Engineer: The target is bacterial 2,4-dihydroxyhept-2-ene-1,7-dioic acid aldolase.

Target sequence: MADLRGARPMQTEATVATQHGALYIKKLCRHFGHKVPVQRADNKARIEFPFGDCRIVVDDNHVHFTMTVAAPDDLSRAEQVVADHFVRMATHDQPQVVWNRSRS

Starting nanobody: DVQLQESGGGLVQAGGSLRLSCAASGSTSSIDARGWWRQAPGKEREFVARIRSDGKTYLADSVKGRFTISIDSAENTLALQMNRLKPEDTAVYYCFAISRDLYWGQGTQVTVSS

Predicted structure:
């Protein structure tokens, strides 16, 4: 019996409606860049959290989060850390972050 | 604030063992989880292992059965016991801690020669 269950990190996504996404992601990346590795180029960002990898794409009207969490039990904490910090940066419109968890 | 300091790295032959330590100081009572990531030359950082304050552990598949993660709460020290080391385990190993904030150590080099 092949056991691949331990090799499947959990994934979660959020799409946040905002016209201020570029500003909010700039602030988020600056905040976390003092603590963890952050790469930012064009309309994309990547934040390497201890719990996993967070990839961000910004367009005119949305911010798209895709997060892969290394330990499945850490998924709720990862969602909370990202959403709480994002909402604190989001001073112009106070957008809601709703996570949708993926299954394979 | 939390400060993390790794130790225990070095050169070891394949099949050997090493024990890494990560001493935590400062406001350590609020730490929810601790663990290890590693980065080999030319590769992205790779998760190794994490232990929660409630004792639950999680290890990457590539190290399961070979590595063990533990906390000595009296010494406030995270440990990674690495057995049956392979050249593929060669990397800089980084200790991390999760609380309200996120913390990384400066890294310790592990080199596994064949």

Analyst: Nothing here is measured in a lab; structures and outcomes alike are computed predictions.

Engineer: Numbering each chain sequentially, the first candidate carries R52K in CDR2 and I98V, R100P and L102I in CDR3. How does it fare?

Analyst: It ranks lower than the starting design, which remains the current lead. Originally, I98 and L102 sit against a hydrophobic target patch, with I98 on P50 and F51 and L102 on F32, V36, F49 and P50. The two arginines only graze the target. The candidate cannot be placed reliably, so no single mutation can be blamed.

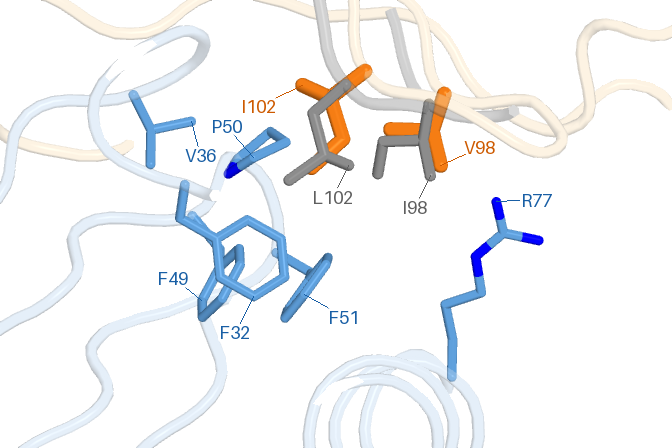
L102I and I98V near target F32, F49, P50 and F51, with old side chains gray, new ones orange and target residues blue. In every panel, a dashed line is a polar contact in that particular model; some don't hold up in repeat predictions, and the text doesn't count them.

Engineer: What about Y58L in CDR2, with F96L, D101N and L102M in CDR3?

Analyst: This set underperforms in silico, and its position on the target is uncertain. In the lead, Y58 hydrogen-bonds to the backbone of target A70, F96 and L102 touch target P50, and D101 forms a salt bridge with target K35. Asparagine lacks the charge for that bridge, which is one possible cost.

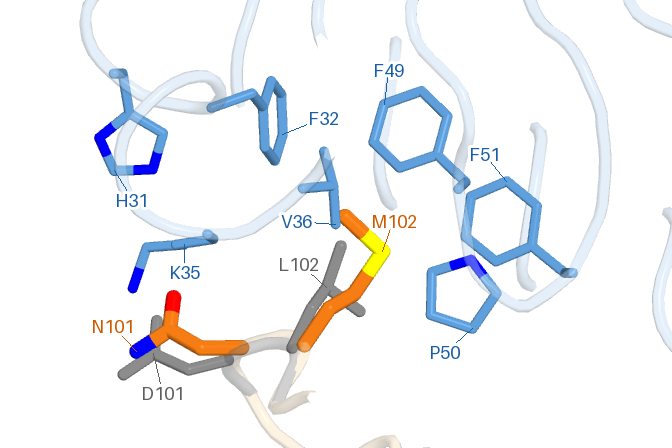
L102M and D101N laid onto the earlier design's pose, near target F32, K35 and P50.

Engineer: And D32L in CDR1 together with I98M?

Analyst: Predicted affinity is lower, with no dependable binding pose. Leucine cannot reproduce the salt bridge from binder D32 to target R77, while methionine puts a more flexible chain where I98 meets target P50 and F51. Either could matter.

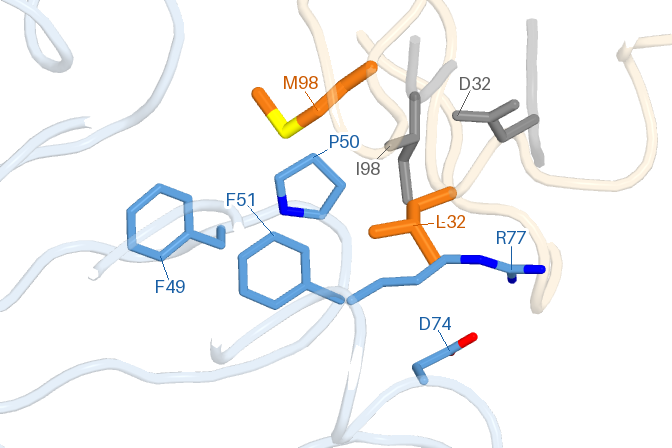
I98M and D32L near target P50, F51 and R77.

Engineer: What happens with just Y58L and L102I?

Analyst: The pair outperforms the start in silico and becomes the current lead. L58 gives up the tyrosine's hydrogen bond and only brushes target A70 and A71. I102 keeps target F49 and P50, loses F32 and V36, and gains a backbone hydrogen bond to K35. Elsewhere, binder R45 and R52 gain hydrogen bonds to the target backbone, while framework E44 and F47 lose contacts. That suggests a small reseating of the nanobody, though I cannot divide the credit between the mutations.

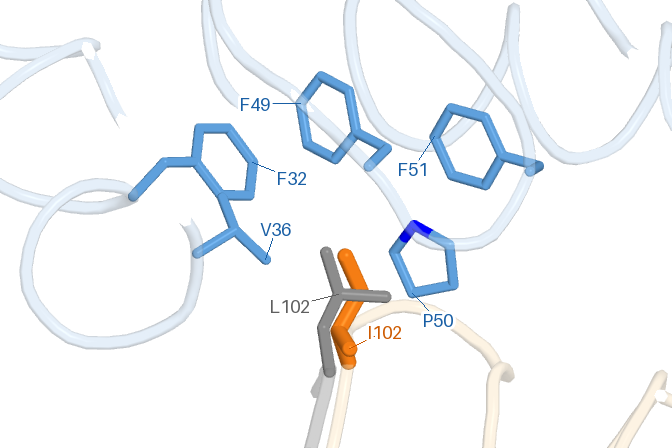
L102I near target F32, V36, F49 and P50.

Engineer: Next come D32S, S99Q, D101Y and I102V.

Analyst: They are predicted to be strongly deleterious, leaving no trustworthy pose. The mutations remove both acids that pair with target R77 and K35, and shorten the side chain resting on target F49 and P50. Binder S99 bonds to R77 through its backbone, so glutamine's effect is harder to judge.

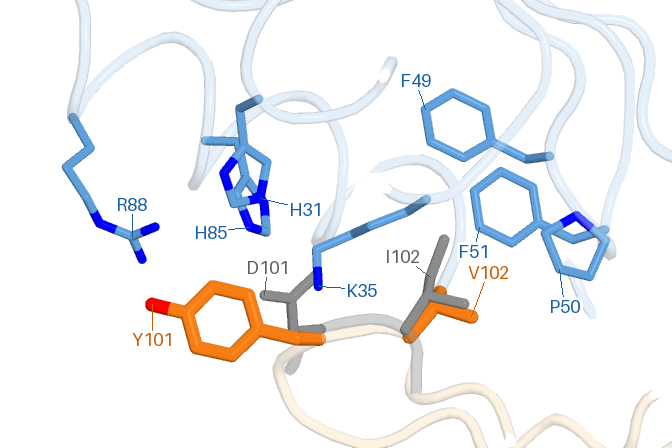
I102V and D101Y laid onto the earlier design's pose, near target K35, F49, P50 and H85.

Engineer: How does D101T do alone?

Analyst: It ranks far below the current lead. Binder D101 pairs with K35 and lies against H85, both on target helices. Threonine is similar in size but neutral and branched. The complex is no longer modelled with confidence, and the missing charge is a plausible cause.

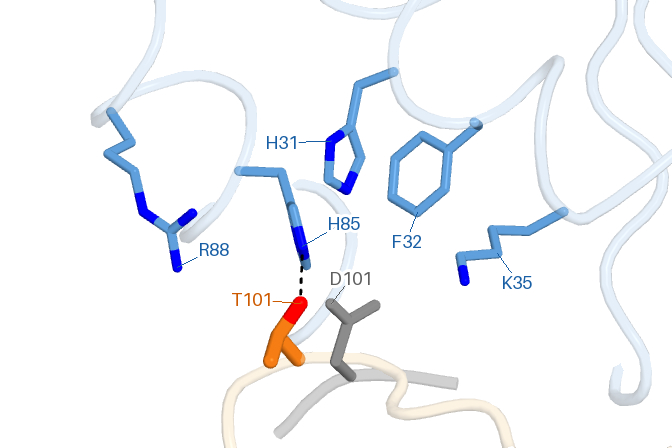
D101T near target H31, K35 and H85.

Engineer: And D101S at the same position?

Analyst: Predicted affinity is again much lower, and the pose is unresolved. Serine is small and unbranched, so threonine's shape is unlikely to be the whole explanation. From both substitutions, I infer that a hydroxyl cannot replace the carboxylate facing target K35.

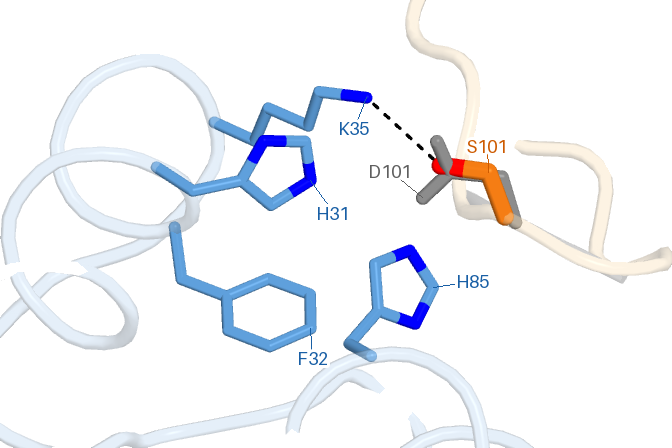
D101S near target H31, K35 and H85.

Engineer: What does R50T do in CDR2?

Analyst: It underperforms by a wide margin in silico, with no reliable placement. Binder R50 forms a salt bridge with D74 on a target helix. Threonine has neither the reach nor the charge, so this ion pair probably helps hold CDR2 in place.

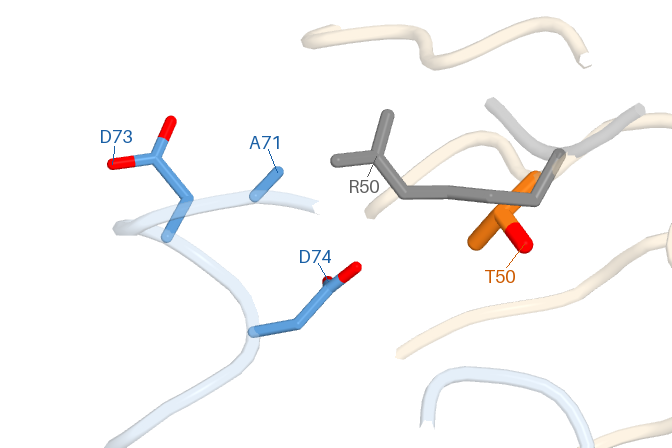
R50T near target A71, D73 and D74.

Engineer: Suppose the mutations are R50K and R100K.

Analyst: That candidate ranks lower, and its binding mode is unclear. In the lead, R50 pairs with target D74, while R100 sits near the like-charged target R88. Lysine preserves both charges but offers fewer hydrogen-bonding options. The contacts do not show which change is responsible.

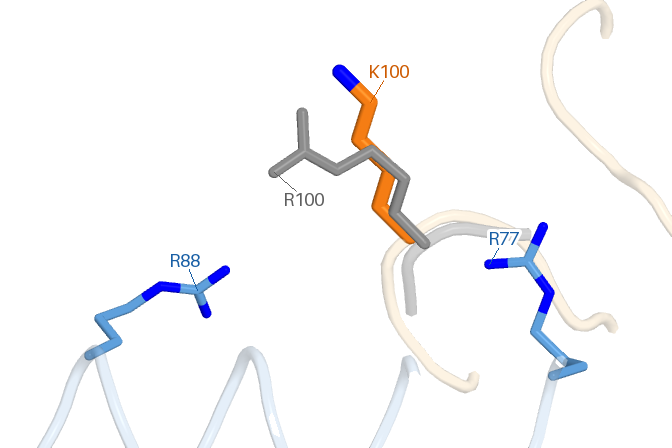
R100K near target R77 and R88.

Engineer: What about A33I in CDR1?

Analyst: It is predicted to be strongly beneficial and joins the current lead. Alanine makes no consistent contact, whereas isoleucine reaches D74 and R77 on the target helix. Even charged residues have nonpolar carbons to lean on, so the larger side chain probably fills a gap. Binder R52 also gains a salt bridge with target D74, and binder I98 and D101 gain contact with F51 and K35, respectively.

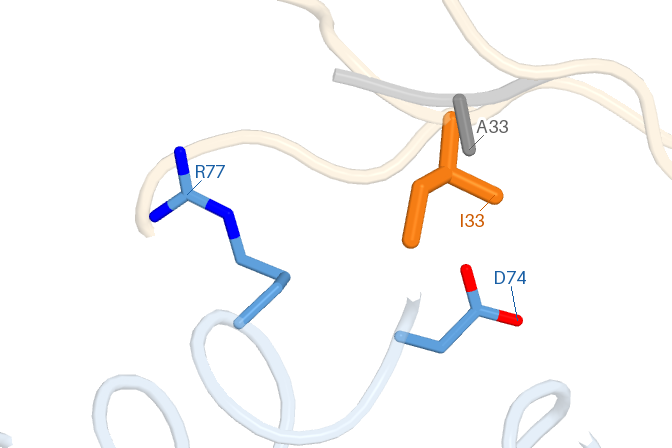
A33I near target D74 and R77.

Engineer: How about D32S, R50K, F96M and D101E together?

Analyst: The combination ranks far lower, although most contacts survive. K50 still pairs with target D74, M96 touches P50, and E101 keeps the bridge to K35 while hydrogen-bonding to H31 and H85. S32 trades the salt bridge with target R77 for a hydrogen bond, and binder W37 loses contact with target P37. The weaker link to R77 may contribute, but the contacts do not fully explain so large a drop.

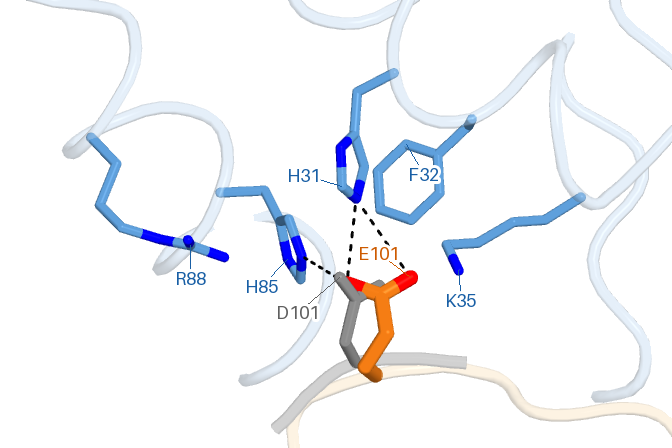
D101E near target H31, K35 and H85.

Engineer: The next candidate has R52L, L58Y, S99D and R100Y.

Analyst: Its predicted affinity is far lower, and no pose can be trusted. Leucine removes the charge with which binder R52 pairs with target D74, a plausible loss beside an acidic surface. However, the candidate also restores Y58, adds an acid where S99 meets target R77, and replaces the loosely engaged R100, so the cause stays open.

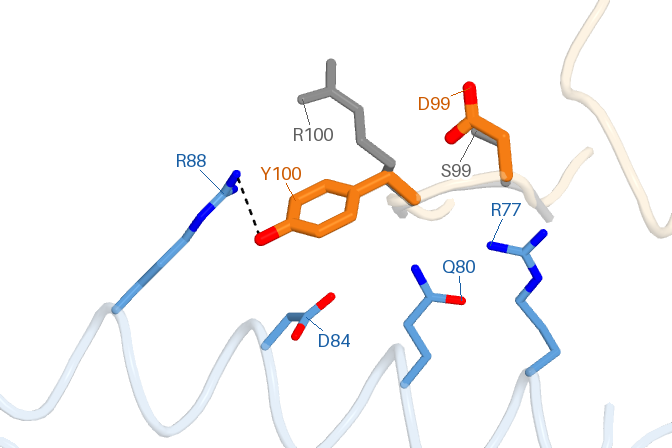
R100Y and S99D near target R77, Q80 and D84.

Engineer: And R52K, K56R, I98V and R100F?

Analyst: This one outperforms in silico, and all four carry forward into the current lead. In CDR2, K52 keeps the arginine's contacts with target D73 and D74, while R56 retains the salt bridge to D73 and also rests against it. V98 loses target P50 but keeps F51 and R77. F100 lies against target Q80, where arginine only skimmed the surface. Binder I33 and I102 also gain contact with target F51 and F32, respectively. Better packing with the charge pairs intact may explain the gain, but no mutation is isolated. R52K and I98V also appear in the first candidate, so their companions evidently matter.

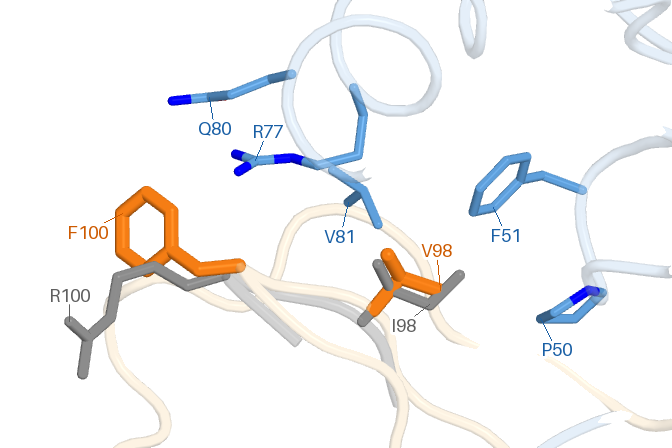
I98V and R100F near target F51, R77 and Q80.

Engineer: What do D101L and I102Q give?

Analyst: They rank far below the lead, without a credible pose. Leucine removes the acid that pairs with target K35 and hydrogen-bonds to H31. Glutamine brings a polar amide to the position facing target F32, F49 and P50. Both look chemically mismatched, and the result agrees with the earlier neutral replacements of D101.

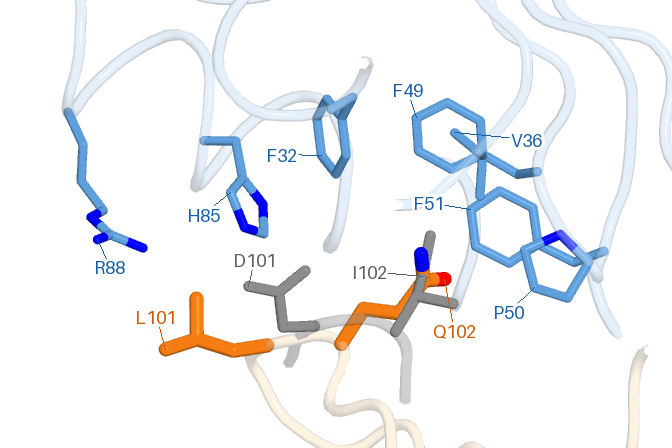
I102Q and D101L near target F32, F49, P50 and H85.

Engineer: What about K52Y with S99R?

Analyst: The pair is predicted to be highly deleterious. Y52 hydrogen-bonds to target D74 but loses the salt bridge and the contacts with D73. R99 keeps the backbone bond to target R77, though it brings a like charge. Binder D54 now sits near target D73, acid beside acid, while binder I33 and F100 lose target D74 and Q80. Poorer charge matching probably outweighs the new contacts made by binder W37 and R50.

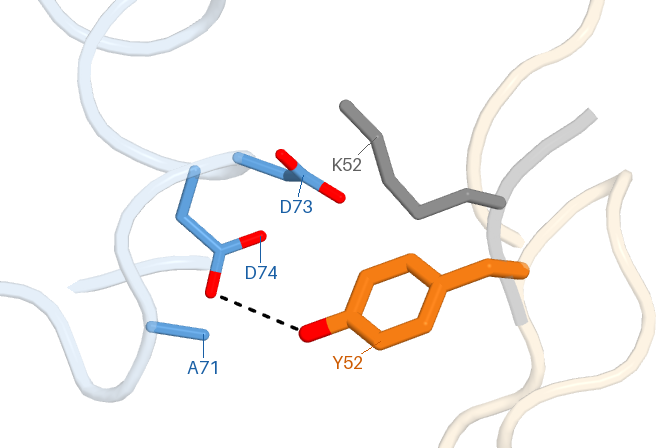
K52Y near target A71, D73 and D74.

Engineer: And S30T in CDR1?

Analyst: It is predicted to be neutral, so the lead is unchanged. Serine and threonine both only skim target R77, and the extra methyl group apparently finds little to engage.

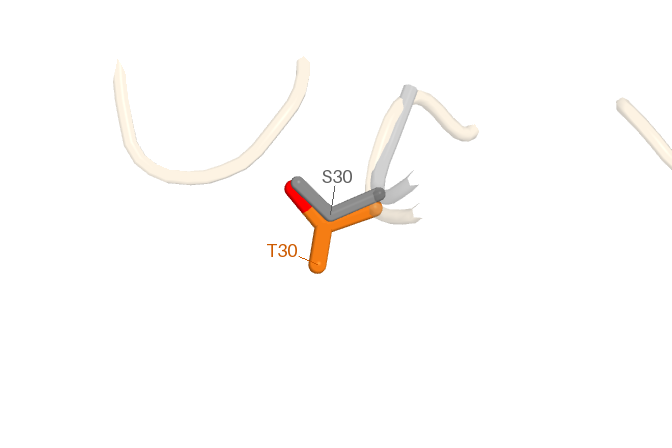
S30T, with no target residue close enough to be drawn.

Engineer: Which design comes out best overall?

Analyst: The current lead, which carries A33I, R52K, K56R, Y58L, I98V, R100F and L102I. It ranks far above the start, and its interface is predicted with confidence.

Final nanobody: DVQLQESGGGLVQAGGSLRLSCAASGSTSSIDIRGWWRQAPGKEREFVARIKSDGRTLLADSVKGRFTISIDSAENTLALQMNRLKPEDTAVYYCFAVSFDIYWGQGTQVTVSS

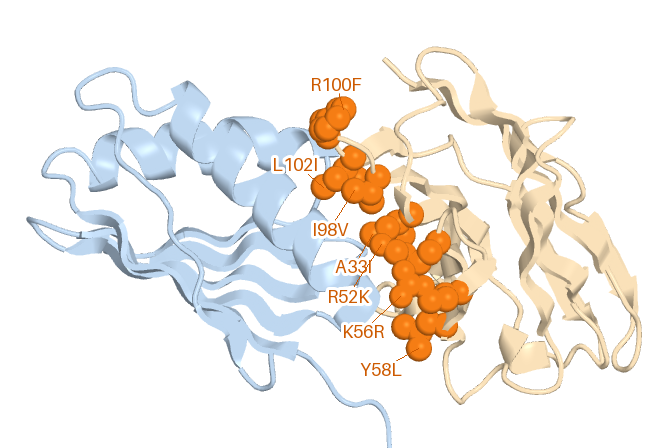
The whole final complex, with the target pale blue, the binder pale orange and side chains that differ from the start as orange spheres.

Engineer: So what does this target want from a binder?

Analyst: The predictions favor matched charges around a hydrophobic center. Single mutations give the clearest evidence: binder position 101 favors aspartate facing target K35, position 50 favors arginine over threonine facing D74, and position 33 favors isoleucine over alanine against D74 and R77.

The combined mutations, less conclusively, support an acid at binder position 32 for target R77 and basic residues at 52 and 56 for D73 and D74. In the best design, nonpolar binder residues W37, F96, V98, I102 and W104 cover the target patch of F32, F49, P50 and F51, while F100 meets Q80 and the S99 backbone bonds to R77.

The predictions argue against neutralizing the salt-bridging residues, and more tentatively against a polar side chain at 102 or a charge at 99. Even swaps that preserve charge need checking, since a candidate can keep most of its contacts and still rank far lower.